Designing a minibinder against a Myroides peptidase C39-like protein

This site on the peptidase C39-like domain-containing protein from Myroides mixes hydrophobic and aromatic side chains with charged groups and exposed backbone, spread over strands and loops. A binder has to cover the greasy patches while supplying partners for the polar groups it takes out of water.

Target sequence: MKDNKTLFISKLNIGNSGVELNYVDEDDKDFFVQQGSLDGACAVYSFFMLLMIQGIIRRSDIGIYMKVKRNTFVGKLVHHFFNDNGMHWEGNYFSDLKKGFEKASTSRAVITIDSLNLYKKIVDYLNRDLPVLVSIQFKGKDAGAHAIVVIGYELDKKGELTKLFCLDPGGKKPNYAYQNNVLLIKEYPTAKYRDYDILSMSQIYINEIMIVE

Starting minibinder, 94 residues: VREVEPNSPHSEEIQELEQAIERLREVAETGDEEAIRRAKRRARSLSRKLLTSGLATSPEVDRLLDEFLDLSEYLERVFGLSSSDLDDFDDDFD

The structures and all changes in binding come from calculation, not experiment. Each round mutates the running best, which is initially the starting design.

Round 1 mutates arginine 48 to glutamine and alanine 56 to tyrosine, and predicted binding is stronger. In the binder's second helix, Arg48 lies against target Leu199 and hydrogen-bonds to its backbone; Gln48 does both with target Ile198 as well. A neutral amide, able to donate and accept hydrogen bonds, plausibly suits this exposed backbone. Tyr56, in a binder loop, finds no steady partner, but neither mutation is tested alone. Both are carried forward.

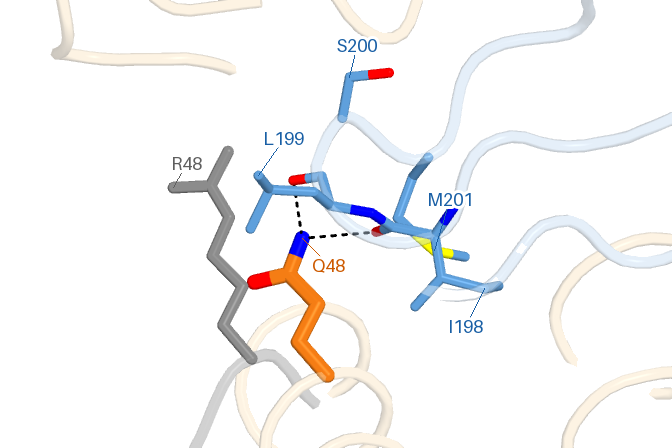
Arginine 48 to glutamine beside target Ile198 to Met201, with the old side chain gray, the new one orange and target residues blue. Throughout, dashed lines are the polar contacts of just the one model drawn; the text follows the consensus of the predictions, so the two can differ.

Round 2 changes leucine 51 to lysine and tyrosine 56 to tryptophan. The calculation strongly disfavors the pair. Leu51, in the second helix, normally rests on target Ile198, where a charge may be unwelcome. The variant cannot be placed reliably, however, so contacts cannot explain the result.

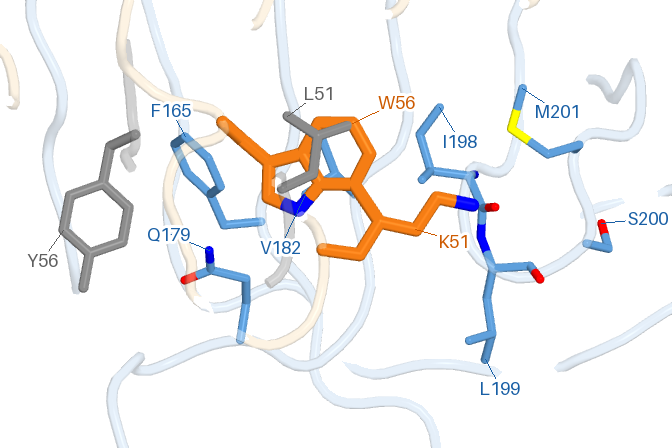
Leucine 51 to lysine and tyrosine 56 to tryptophan, overlaid on the earlier design's pose near target Phe165, Gln179 and Ile198.

In round 3, threonine 57 to glycine strengthens predicted binding. In the binder's loop, Thr57 touches target Thr6 and hydrogen-bonds to target Glu154, whereas Gly57 bonds to both through its backbone. Neighboring Tyr56 gains hydrogen bonds to target Gln179 and the backbone of target Tyr178, although a few contacts elsewhere lapse. Glycine's small size and flexibility probably let the loop settle against the target. This variant becomes the running best.

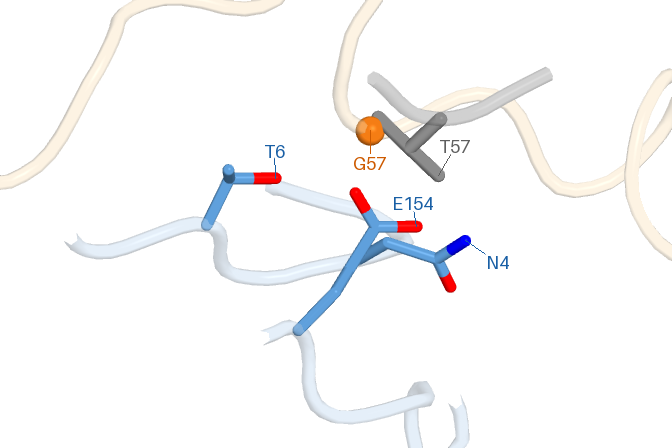
Threonine 57 to glycine, with target Asn4, Thr6 and Glu154.

Round 4 combines leucine 69 to phenylalanine with serine 83 to valine, and predicted binding is weaker. From the third helix, Leu69 touches target Tyr196; the phenyl ring also reaches target Leu184, Ile198 and Met201. Binder Gln48 loses its packing on those last two, suggesting that the ring competes for the same surface. Loop position 83 has no steady contact in either form, though its mutation may still contribute.

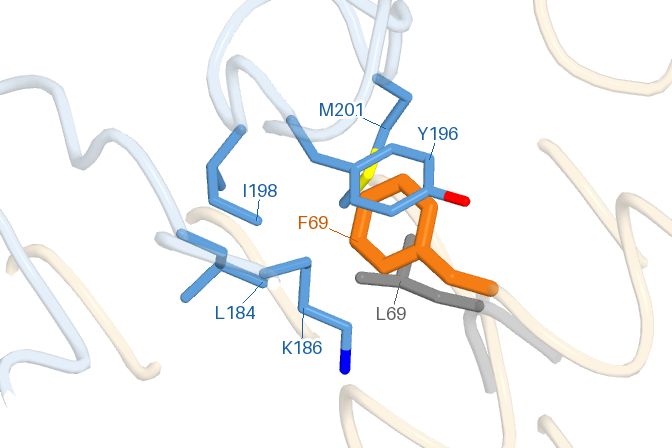
Leucine 69 to phenylalanine among target Leu184, Tyr196, Ile198 and Met201.

Round 5, arginine 2 to lysine, leaves predicted binding about the same. In the binder's N-terminal loop, lysine preserves arginine's backbone pairing with target Phe8 and its hydrogen bonds to target Tyr178 and the Leu12 backbone. One long, positive side chain seems to stand in for another. Added contacts with target Ser10 and Asn13 bring no clear gain, so Arg2 stays.

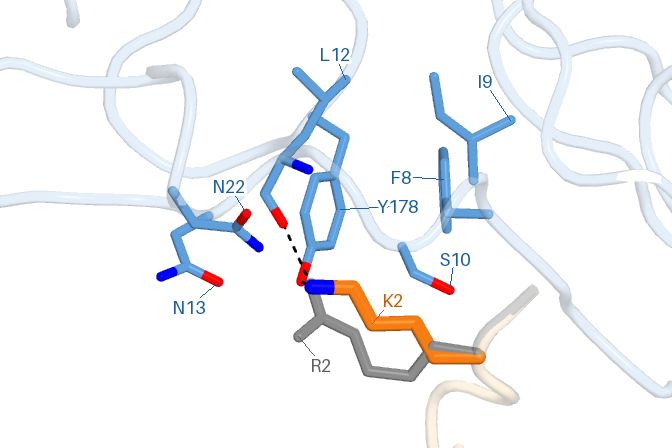
Arginine 2 to lysine near target Phe8, Ser10, Leu12, Asn13 and Tyr178.

Round 6 brings glutamate 3 to valine together with leucine 69 to phenylalanine, giving much weaker predicted binding. Binder Glu3 forms a salt bridge with target Lys2 and leans on target Lys5, while valine touches target Leu7 instead. Phe69 contacts target Leu184 and Tyr196. The lost charge pair may explain why the drop exceeds that of round 4, but neither mutation is isolated.

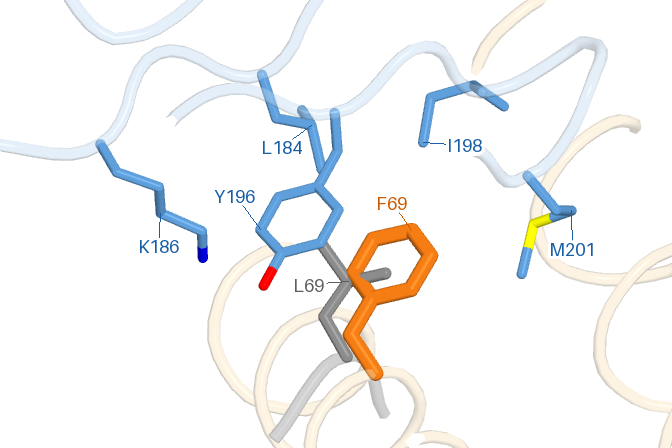
Leucine 69 to phenylalanine, with target Leu184, Lys186 and Tyr196.

Round 7 mutates aspartate 92 to proline, and the calculation is essentially indifferent. This position in the binder's tail goes from having no steady partner to grazing target Leu199, apparently too little to matter. The mutation is not kept.

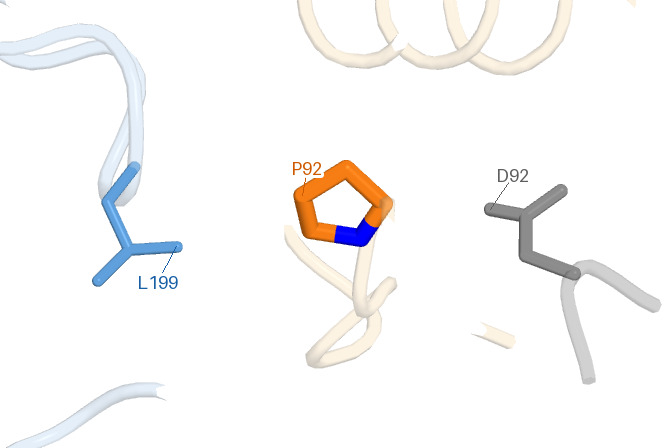
Aspartate 92 to proline near target Leu199, with the old binder overlaid on the new pose.

In round 8, arginine 2 to lysine and glycine 54 to glutamate are strongly disfavored by the calculation. The lysine is neutral alone and again keeps arginine's bonds, which points to the glutamate. Binder Gly54 only brushes target Tyr176 and Ala177, and Glu54 only Tyr176, yet nearby binder Tyr56 loses its packing and hydrogen bond with target Tyr178. Adding a charged side chain probably disturbs the loop that positions the tyrosine.

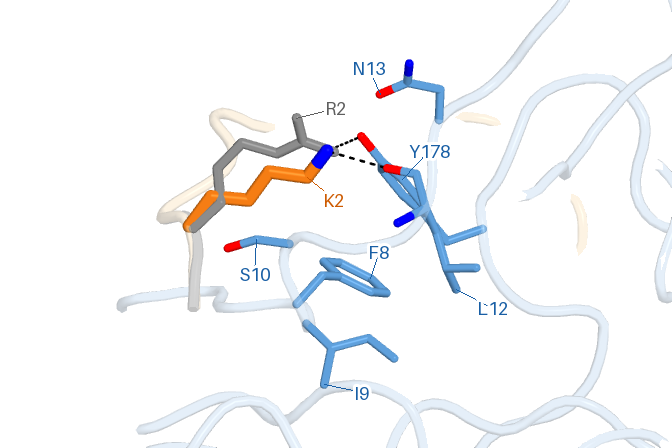
Arginine 2 to lysine beside target Phe8, Ser10, Leu12 and Tyr178.

Round 9 tries arginine 2 to leucine, with little change in predicted binding. Leucine cannot make the side-chain hydrogen bonds to target Leu12 and Tyr178, but the backbone pairing with target Phe8 survives. Those side-chain bonds therefore appear dispensable. The running best is unchanged.

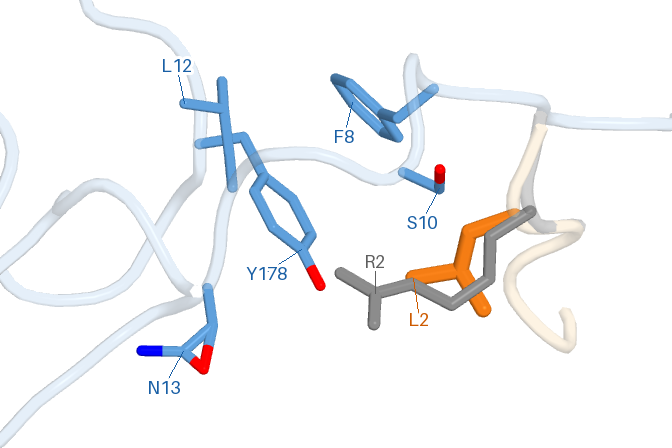
Arginine 2 to leucine, with target Phe8, Leu12 and Tyr178.

Round 10 pairs arginine 2 to lysine with isoleucine 21 to valine, and predicted binding holds level. The lysine repeats its contacts from round 5, while position 21, in the binder's first helix, has no lasting contact with the target before or after. Neither mutation is adopted.

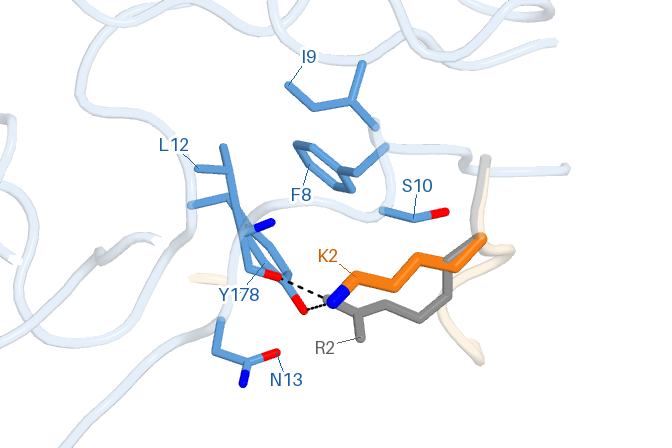
Arginine 2 to lysine among target Phe8, Ser10, Leu12, Asn13 and Tyr178.

Round 11 changes valine 4 to phenylalanine and glycine 54 to aspartate. Predicted binding is far weaker. Binder Phe4 keeps valine's backbone pairing with target Thr6 and packing on target Phe8, and also reaches target Tyr178. Asp54 merely skims target Tyr176, but binder Tyr56 again loses its hold on target Tyr178. The echo of round 8 suggests that an acidic residue at 54 upsets the loop, though the new ring could also compete with the tyrosine.

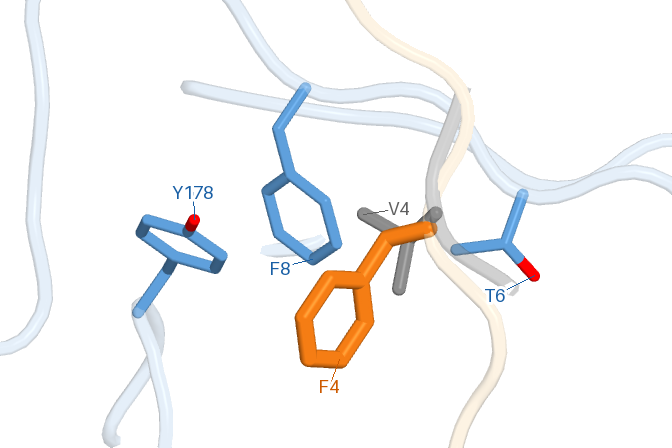
Valine 4 to phenylalanine beside target Thr6, Phe8 and Tyr178.

Round 12, tyrosine 56 to valine, sharply weakens predicted binding. In the running best, Tyr56 nestles among target Thr6, Phe8, Phe165, Tyr178 and Gln179, hydrogen-bonding to the last two. Valine retains only the packing on Thr6 and Phe165, and binder Gly57 loses its bond to target Thr6. This partly aromatic pocket appears to need the reach and hydrogen bonding that tyrosine offers.

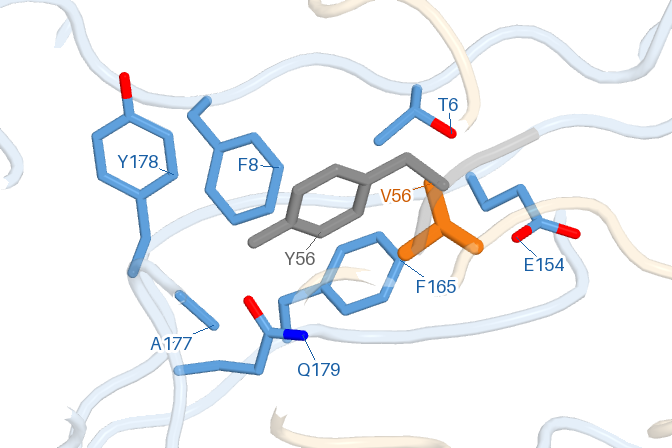
Tyrosine 56 to valine among target Thr6, Phe8, Phe165, Tyr178 and Gln179.

In round 13, leucine 51 to tryptophan is disfavored by the calculation. Tryptophan keeps the contact with target Ile198 and the backbone bond to target Gln179, and extends to target Lys163 and Val182. Meanwhile, binder Gln48 loses its packing on target Ile198 and Met201, and binder Gly57 its bond to target Thr6. Despite new hydrogen bonds elsewhere, the bulk seems to cost the neighbors more than it adds.

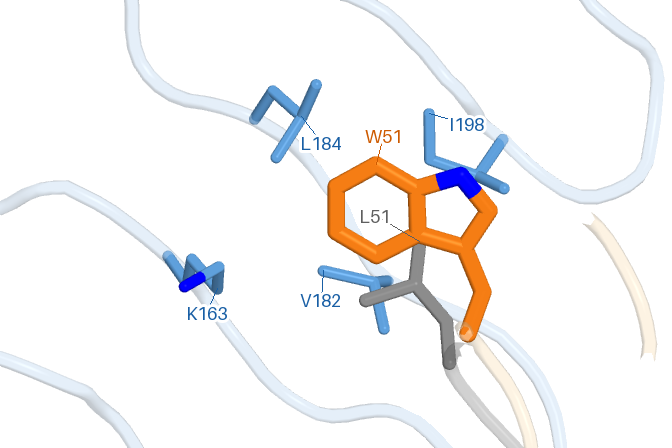
Leucine 51 to tryptophan, with target Lys163, Val182, Leu184 and Ile198.

Round 14 mutates proline 6 to glutamate, and predicted binding hardly moves. Pro6, in the binder's N-terminal loop, rests against target Lys2. Glutamate forms no steady contact despite its complementary charge, so the position looks peripheral. Proline is retained.

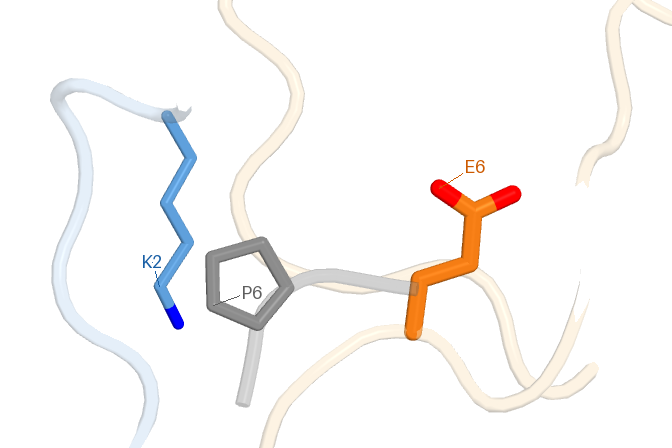
Proline 6 to glutamate near target Lys2.

Round 15 tries arginine 2 to asparagine, which makes predicted binding much weaker. Asparagine keeps only the backbone pairing with target Phe8. The whole binder shifts, and its Gln48 loses a hydrogen bond to target Ile198 and packing on Ile198 and Met201. Leucine gives up the same bonds at position 2 without penalty, so the shift is the likelier cause; local contacts do not explain why it happens.

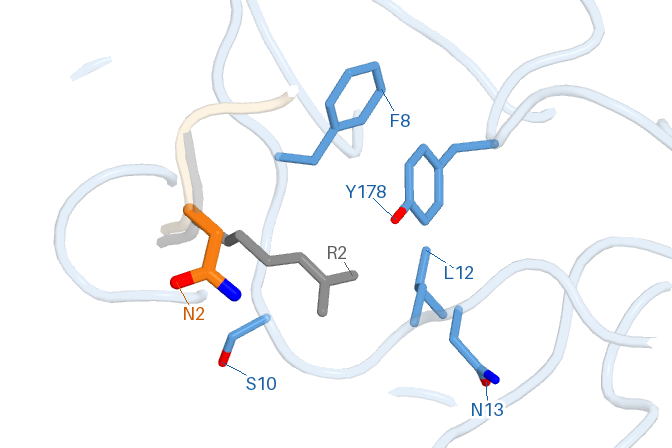
Arginine 2 to asparagine beside target Phe8, Leu12 and Tyr178.

Round 16 combines glutamine 48 to phenylalanine with leucine 51 to glutamine, a pair the calculation heavily disfavors. Phe48 touches target Leu199 but cannot replace glutamine's hydrogen bonds to the target backbone. Gln51 keeps its backbone bond to target Gln179 but gives up the packing on target Ile198. Binder Tyr56 and Gly57 lose contacts too. Swapping polar and nonpolar character plausibly mismatches both positions, though their shares cannot be separated.

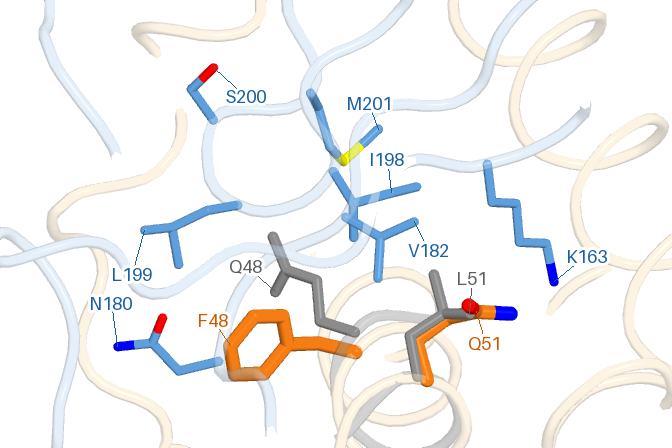
Glutamine 48 to phenylalanine and leucine 51 to glutamine, with target Val182, Ile198, Leu199 and Met201.

The best design overall is the one from round 3, carrying arginine 48 to glutamine, alanine 56 to tyrosine and threonine 57 to glycine. Its predicted binding is far stronger than that of the start, and its interface is modelled with confidence.

Final sequence: VREVEPNSPHSEEIQELEQAIERLREVAETGDEEAIRRAKRRARSLSQKLLTSGLYGSPEVDRLLDEFLDLSEYLERVFGLSSSDLDDFDDDFD

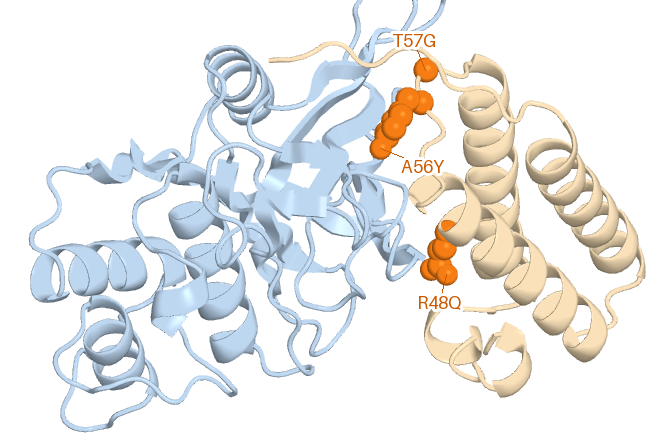
The whole final complex, with the target pale blue, the binder pale orange and side chains that differ from the start as orange spheres.

The predictions favor a binder whose central loop sets a tyrosine at 56 among target Phe8, Phe165 and Tyr178, with glycine at 57 bonding through its backbone and glycine retained at 54. On the helices, they favor an amide at 48 for the backbone of target Ile198 and Leu199, and leucine-sized hydrophobic residues at 51 and 69. At the N-terminus, binder positions 2 and 4 pair with the target's strand backbone, and an acidic residue at 3 meets target Lys2. Binder position 2 accepts arginine, lysine or leucine, while the substitutions tried at 6, 21 and 92 matter little.

The calculations argue against asparagine at binder position 2, valine at 56, tryptophan at 51 and acidic residues at 54. With less certainty, because the mutations come in pairs, they also disfavor polar residues at 51, phenylalanine at 48 or 69, and losing the charge at 3. The larger rings tried at 4, 51 and 69 all touch more of the target, yet each appears in a design that loosens Gln48 or Tyr56, and the predictions favor keeping those two binder residues seated.